Binder edits against a chalcone isomerase domain

A tryptophan in a helix is the landmark of this site, next to a strand where lysines alternate with hydrophobic residues. The target is a chalcone isomerase domain-containing protein from Pseudoalteromonas, possibly one domain of it, and the binder is a 92-residue minibinder. All structures and outcomes here are computed, not measured, and may be mistaken.

Target sequence: MYKRQGNYSAGTHPIKFKLTYLRDFEAKEIVKATNEQWEHLGKKGLADKYDSKLLSIWPDIKKGDSLTLITNEQGMSTFYHNDEKIGEINEPQFSSDFLAIWLDKKTSEPKLRKQLLGN

Starting binder: MRVIVKLYHRLEYSEYLSEEDQREILERVEEILEEYATSYIIRVYPEEREEEGIEYDFMIEIYIIADDKGVLSELLKVASKYNLDVSIDLEI

Predicted complex (target, then binder):
């Protein structure tokens, strides 16, 4: 046991973030749209950093499919397609940058948002 | 947008979420939804439950229709304040 007090890990919040798609998308379209949103948010260099990895993880999406990001307590990302694990990105900054696409008010530009939301 | 948000309090070492914190969370969640949502449904589960091997003593499940992304940001602030796990299911 090593004392229950010694096992306290403060404060890391896992996040489960599921995207349910209302139409078909090719993986390359999703990566392209992701990079366009990052550029819009002023987040430079992320395409160079993540494109190869994202293209290796993300499948083509059919209407009704989901793409789910689950973070662990350390902020590392695991992706699921529907209920199947499809890959990991073990950089805490990735989950923060990816979730900013959906949570930062700058991403409310209608045209780019419509592309990501499938209409 | 249509989104389902779940906020969970982990049950660790039998340290339950207090009734006062439960009320504060619900009050703040309702304030956020009244400000940001076009419509919403809140379901409150104050009983112990297990999900994916983790035990929780309190969960709120929120169905939201809203045009303003601020609803998500404000709910995440609630989760951070009360140390809640978060599940978001967004239709796109």
């Amino acid at each position: 046991m090593y004392k229950r007090q010694g096992n306290y890990s403060a404060g890391t919040h896992p996040i489960k973030f599921k995207l349910t798609y209302l139409r078909d998308f090719e993986a390359k379209e999703i990566v392209k749209a992701t990079n366009e949103q990052w550029e819009h948010l002023g987040k430079k260099g992320l395409a160079d950093k993540y494109d190869s990895k994202l293209l290796s993880i993300w499948p083509d999406i059919k209407k009704g499919d989901s793409l789910t990001l689950i973070t662990n307590e350390q902020g590392m990302s695991t992706f699921y397609h529907n209920d199947e694990k499809i890959g990991e990105i073990n950089e805490p900054q990735f989950s923060s940058d990816f979730l900013a696409i959906w949570l930062d008010k700058k991403t409310s530009e209608p045209k780019l948002r419509k592309q990501l939301l499938g209409n | 947008m249509r989104v389902i948000v779940k906020l969970y309090h982990r049950l660790e070492y039998s340290e339950y979420l207090s009734e006062e914190d439960q009320r504060e969370i619900l009050e703040r969640v309702e304030e956020i939804l009244e400000e940001y949502a076009t419509s919403y449904i809140i379901r409150v589960y104050p009983e112990e439950r297990e999900e994916e091997g983790i035990e929780y003593d309190f969960m709120i499940e929120i169905y939201i229709i809203a045009d303003d992304k601020g609803v998500l940001s404000e709910l995440l602030k609630v989760a951070s304040k009360y140390n809640l796990d978060v599940s978001i299911d967004l239709e796109i």

At the start, the binder's fourth strand pairs through backbone hydrogen bonds with the target strand from K16 to T20. The binder's second helix rests against the target's tryptophan, W102, and its neighbor L103. Each round edits the working design, meaning the best so far, and is compared with it. Edited positions are always the binder's.

Round 1 changes S to L at position 73, L to F at 84 and I to S at 88, and ranks worse. Binder I88 had paired with target K16 and K18 and rested on F17, while binder S73 hydrogen-bonded to the backbone of target L103. Those contacts vanish in a different pose, and loop position 84 stays unengaged. Losing a hydrophobic strand residue and a helix hydrogen bond could each contribute.

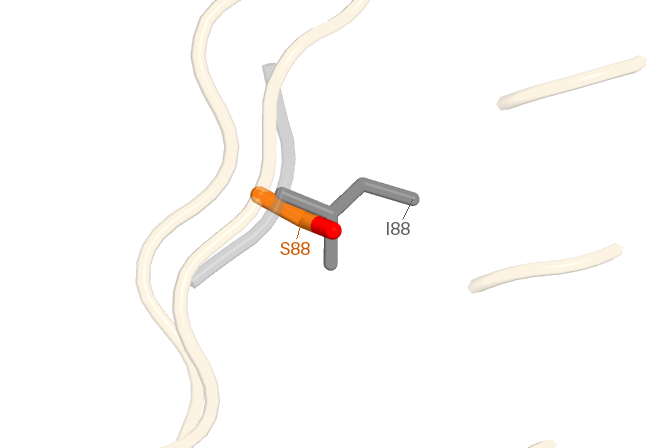
I to S at 88, with the old binder laid onto the new pose and the old side chain gray, the new orange and target residues blue, though none is near enough to draw. Throughout, dashed lines are the polar contacts of just the one model drawn; the description keeps to bonds found in a majority of the models.

Round 2 makes D to L at position 89 and L to V at 90. It ranks far worse, and no reliable pose emerges. Binder D89 had formed a salt bridge with target K18 and a hydrogen bond to T20, neither possible for a leucine side chain. Binder L90 had leaned on target L19 and W102, which the shorter valine may struggle to reach.

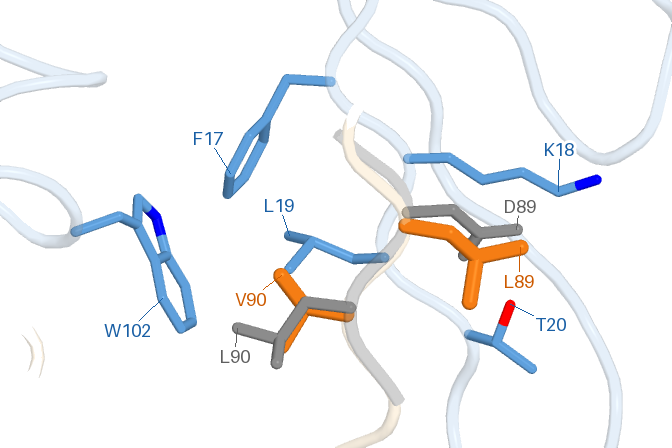
L to V at 90 and D to L at 89, with target F17, K18, L19, T20 and W102.

With D to S at position 68 and K to E at 69, round 3 ranks worse. On the second helix, binder K69 had lain against target W102 and hydrogen-bonded to the backbone of I101. Glutamate cannot donate that bond and only grazes the ring. Loop position 68 has no lasting contact either way, so 69 is the likelier cause.

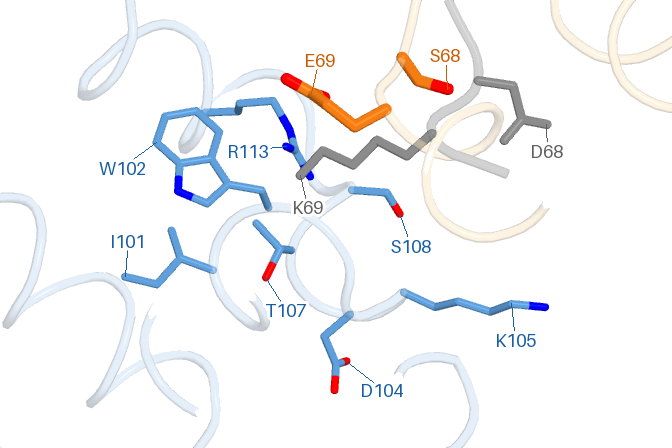
K to E at 69 and D to S at 68, with target residues including I101, W102 and R113.

Round 4, Y to D at position 13 and L to Y at 90, comes out far worse. The binder has no dependable pose. Its loop residue Y13 had no regular target contact, so suspicion falls on putting a large, polar-tipped ring where leucine met target L19 and W102.

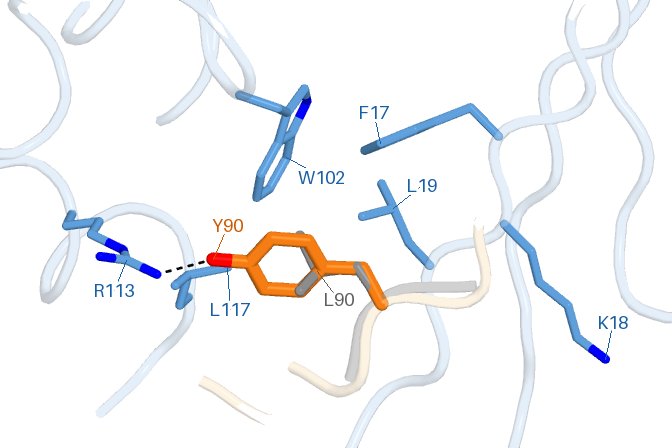
L to Y at 90, with target residues including F17, L19 and W102.

Round 5 brings K to Y at position 69 and I to V at 92, and ranks better. In a shifted pose, binder Y69 gives up the bond to target I101 but lies against W102 and T107. At the strand's end, binder V92 keeps target L19, Y21 and the backbone bond to T20, while losing W102. An aromatic ring plausibly suits the tryptophan, though the edits are not separated. Both enter the working design.

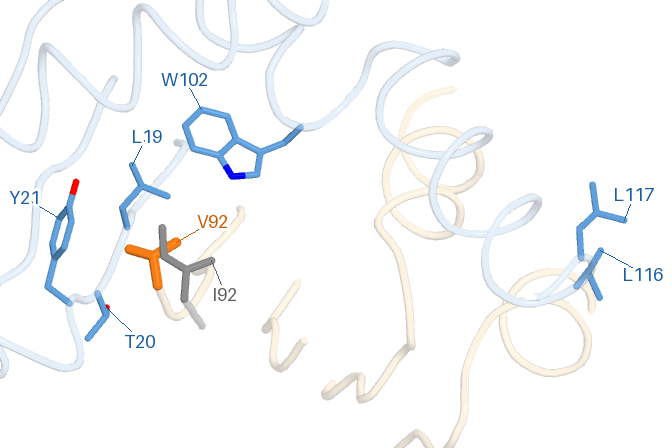
I to V at 92, with target residues including L19, T20, Y21 and W102.

Round 6 tries E to D at position 15, L to F at 90 and E to M at 91, and the ranking is far worse. Binder F90 keeps the strand pairing and touches target F17, L19 and W102, and binder V92 gains W102. Strand position 91 moves from target L22 to T20, while loop position 15 remains unengaged. These contacts do not explain the drop.

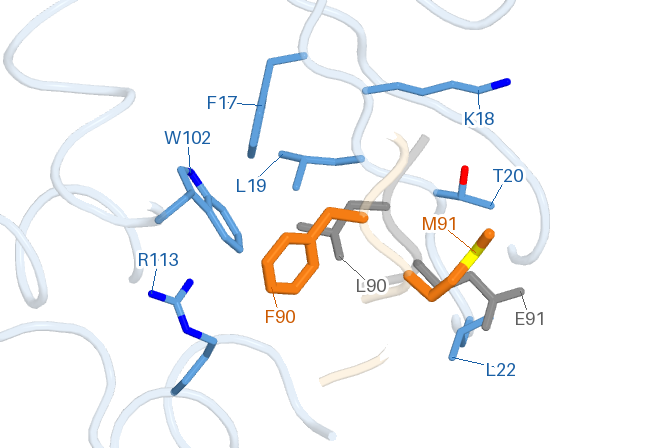
L to F at 90 and E to M at 91, with target residues including L19, T20, L22 and W102.

D to E at position 67, D to M at 89 and E to R at 91 make round 7 rank far worse, with no trustworthy pose. Loop position 67 had no target partner. The other edits strip two acids from the pairing strand and add a positive charge, which probably suits the neighborhood of target K18 poorly.

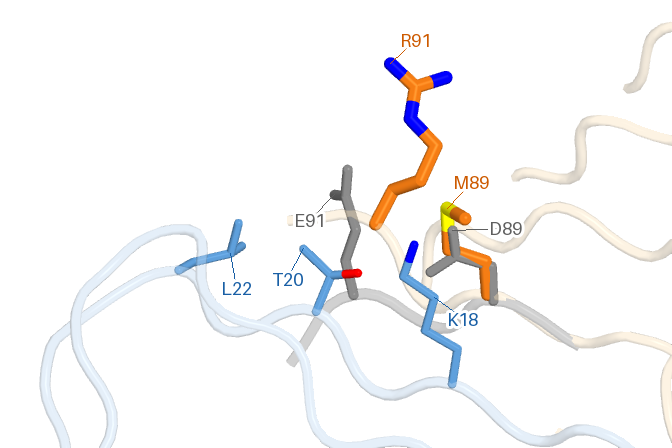
E to R at 91 and D to M at 89, laid onto the earlier pose, with target K18, T20 and L22.

Round 8 changes E to P at position 12 and V to A at 86. It ranks about the same. The pose shifts and binder loop position 12 loses a faint touch on target K3, but binder A86 keeps the backbone bond to target K16. That bond does not require valine's side chain. Neither edit is kept.

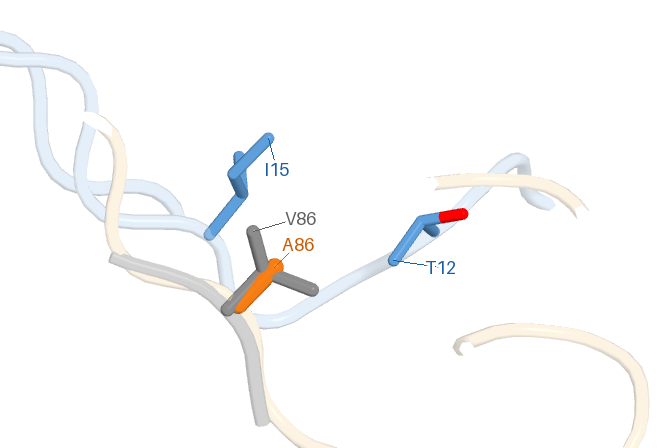
V to A at 86, with target T12 and I15.

For round 9 the edits are R to D at position 10, L to D at 84 and V to Y at 86, and the result is far worse. No pose is reliable. Binder R10, on the first strand, had sat near target R4, and binder L84 had grazed it, so acids might seem a good match. Tyrosine may be too bulky where the strands pair at target K16, or the new charges may unsettle the binder.

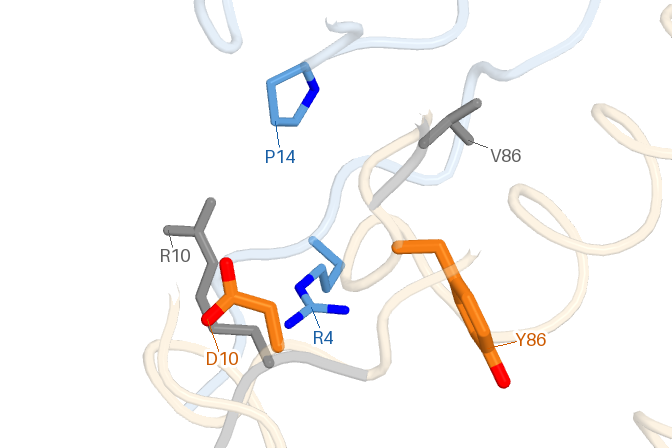
V to Y at 86 and R to D at 10, laid onto the earlier pose, with target R4 and P14.

Round 10 pairs D to Y at position 67 with D to K at 89, and ranks far worse. The binder takes another pose, in which position 89 has lost target K18 and T20 and position 67 still has no partner. A lysine facing target K18 would turn attraction into repulsion, a plausible reason for the move.

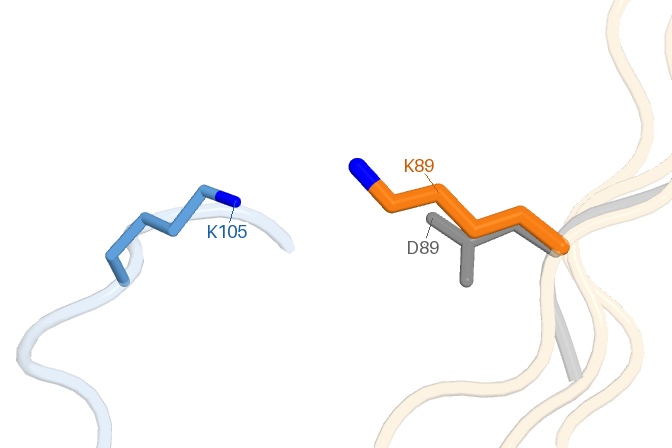
D to K at 89, with the old binder laid onto the new pose and target K105 drawn.

Round 11, with S to F at position 73 and L to H at 90, also ranks far worse. In a different pose, neither residue holds the target. Phenylalanine cannot make serine's hydrogen bond to target L103, and histidine is a polar substitute for leucine against L19 and W102.

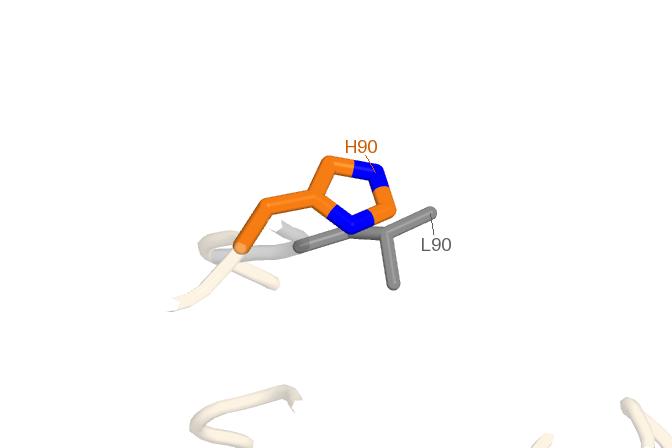
L to H at 90, with the old binder laid onto the new pose and no target residue near enough to draw.

In round 12, Y to V at position 69, N to E at 83 and L to Y at 90 give a far worse ranking. Binder V69 leaves target W102 for S108, and binder loop position 83 trades a backbone hydrogen bond to target R4 for simple contact. Binder Y90 stays paired and touches target F17, L19, W102 and L117, while binder V92 gains W102. Losing the ring at 69 may matter, and broader contact at 90 again comes with a poorer result.

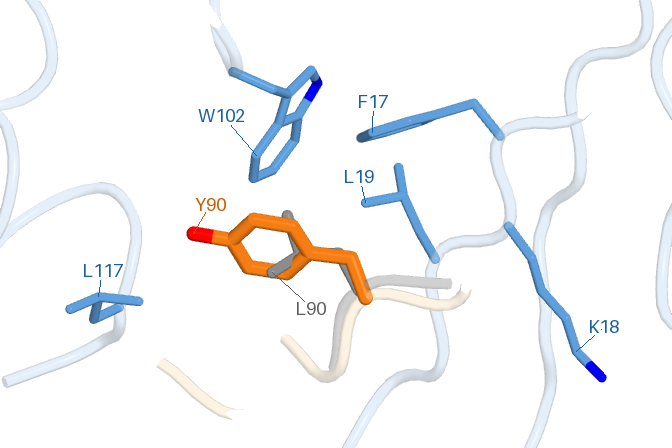
L to Y at 90, with target F17, K18, L19, W102 and L117.

Round 13 makes S to G at position 73, K to D at 77 and D to N at 85. It ranks better, and all three are carried forward. The pose shifts, and binder N85, on the pairing strand, settles against target P14 where aspartate had only brushed it and R4. On the helix, binder G73 merely skims target L103 and D77 has no lasting contact. Binder Y69 loses target T107, D89 its salt bridge to K18, and E91 its contact with L22, while binder E12 nears the like-charged target E73. The contacts leave the gain largely unexplained, but the serine's hydrogen bond is evidently dispensable.

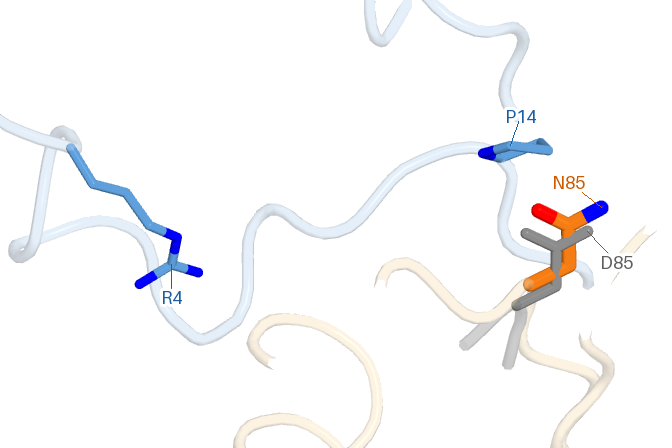
D to N at 85, with target R4 and P14.

Round 14 changes L to F at position 72, I to L at 88 and V to A at 92, and ranks far worse. Binder F72, on the helix, still meets target L103, which binder L88 now touches too, and binder L90 gains F17. The backbone pairing survives, but binder A92 loses target L19 while touching Y21 and L117, and binder Y69 loses W102. Weaker cover of L19 and W102 may outweigh the additions.

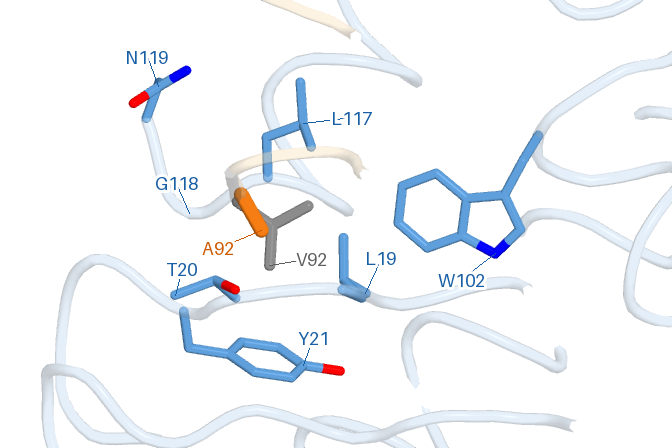
V to A at 92, with target residues including L19, T20, Y21 and L117.

S to Q at position 80 and L to Y at 84 leave round 15 essentially level. From the helix, binder Q80 skims target S9 and T12 as serine did, along with G11. Binder Y84 loses leucine's slight touch on T12, and binder N85 leaves P14. This rim seems tolerant, and the working design stands.

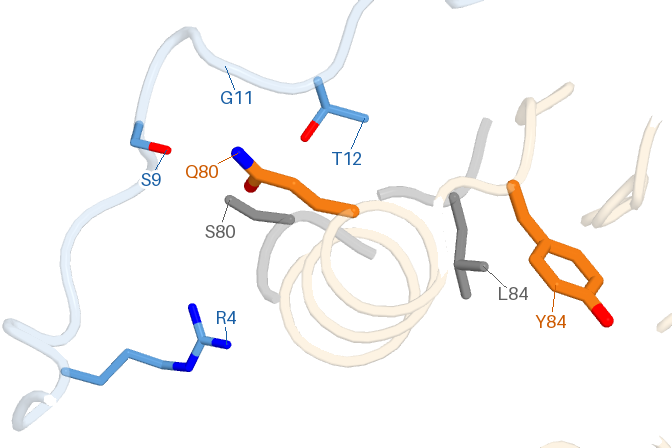
S to Q at 80 and L to Y at 84, with target R4, S9, G11 and T12.

Round 16 combines Y to D at position 69, L to Q at 84 and D to Q at 89. The ranking is far worse. As the pose shifts, binder D69 hydrogen-bonds to target T107 in place of the ring's contacts with W102 and R113. Binder Q89 still lies along target K18 but loses the bond to T20, and position 84 drifts from T12. The losses at 69 and 89 are both plausible causes.

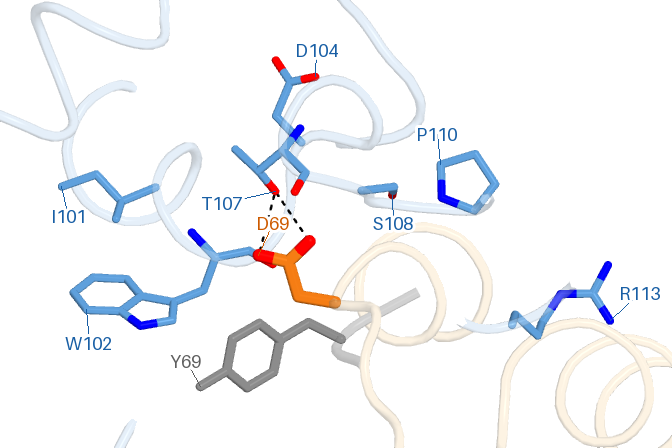
Y to D at 69, with target residues including W102, T107 and R113.

Round 17, L to V at position 76 and S to N at 80, ranks better. Binder V76 keeps target L103 and adds T12, while binder N80 only brushes T12. Binder D89 regains its salt bridge to target K18, and E91 returns to L22. A smaller residue on the helix may let the strand seat more fully. Both edits join the working design.

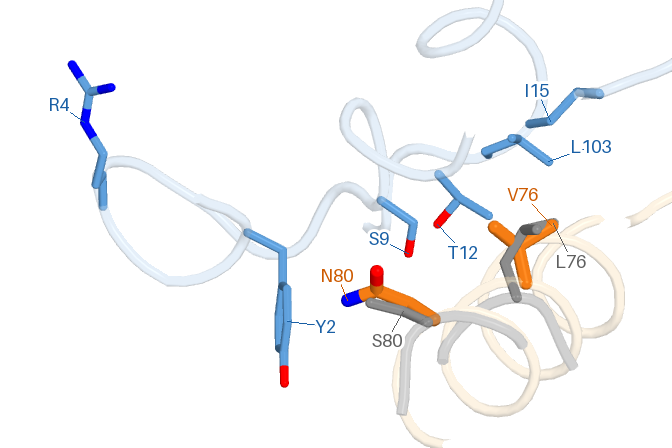
L to V at 76 and S to N at 80, with target residues including S9, T12, I15 and L103.

Round 18 makes R to V at position 10, E to D at 52 and D to N at 68, with little change in rank. The pose shifts, binder position 10 loses a salt bridge to target E73, and loop position 52 loses a light touch on K16. Binder position 68 exchanges a salt bridge to target R113 for contact with S108. These outlying charge pairs appear expendable, and the edits are not kept.

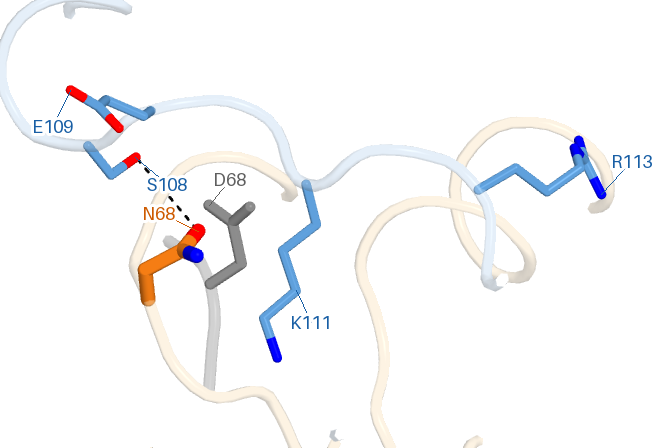
D to N at 68, with target S108, E109, K111 and R113.

With E to R at position 30, I to R at 54 and S to D at 87, round 19 ranks better and becomes the working design. Binder D87 lies against target K16, which serine had hardly reached. An acid suits that lysine, although no salt bridge is seen. The new arginines, in the binder's first helix and a loop, have no lasting target contact, and binder R10 loses its bridge to target E73. Position 87 is the most direct explanation, but it is not tested alone.

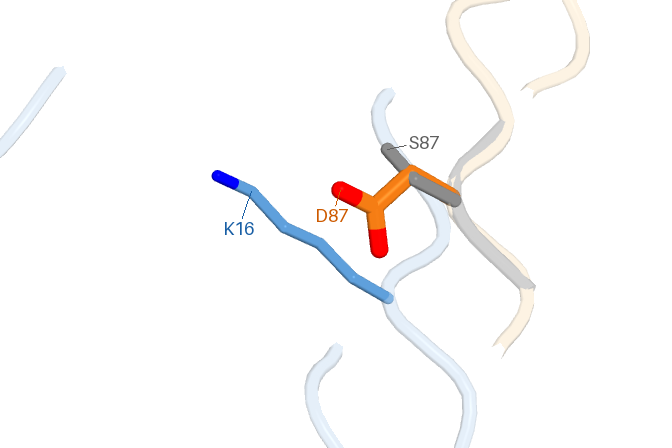
S to D at 87, with target K16.

The round 19 design is the best overall, carrying the edits of rounds 5, 13, 17 and 19. It ranks far better than the start, and its interface is predicted with confidence.

Final binder: MRVIVKLYHRLEYSEYLSEEDQREILERVREILEEYATSYIIRVYPEEREEEGREYDFMIEIYIIADDYGVLGELVDVANKYNLNVDIDLEV

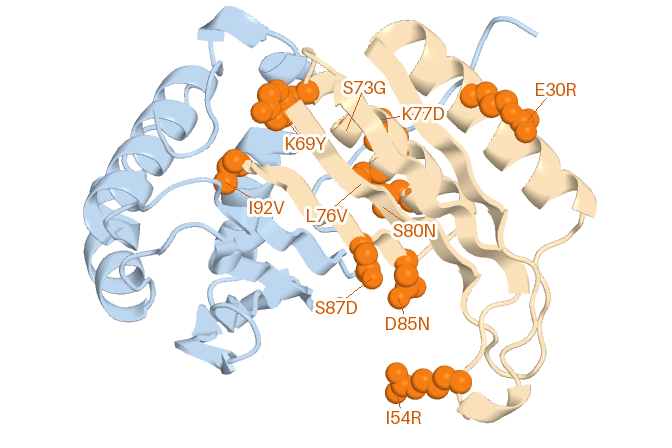
The final complex, with the target pale blue, the binder pale orange and side chains that differ from the start as orange spheres.

The predictions favor a binder strand paired along target K16 to L22, with alternating chemistry. Binder I88, L90 and V92 present medium aliphatic side chains to target F17, L19, Y21 and W102, while binder D87, D89 and E91 meet target K16, K18 and L22. Leucine at 90 and aspartate at 89 look most worth keeping. Every variant replacing either ranks far worse, though always alongside other edits, and even when a ring at 90 touches more of the target.

On the binder's second helix, the predictions favor tyrosine at 69 against target W102 and R113, and leucine at 72 and valine at 76 against L103. Glycine serves at 73, and binder E74 and D77 form salt bridges with target K105 in the final model. The changes to avoid, judging from these grouped edits, are acids at 69, bulk at 73 or 86, and shrinking 88 to serine or 92 to alanine. Outlying salt bridges appear to matter less than the paired strand and the hydrophobic cover over the target's tryptophan.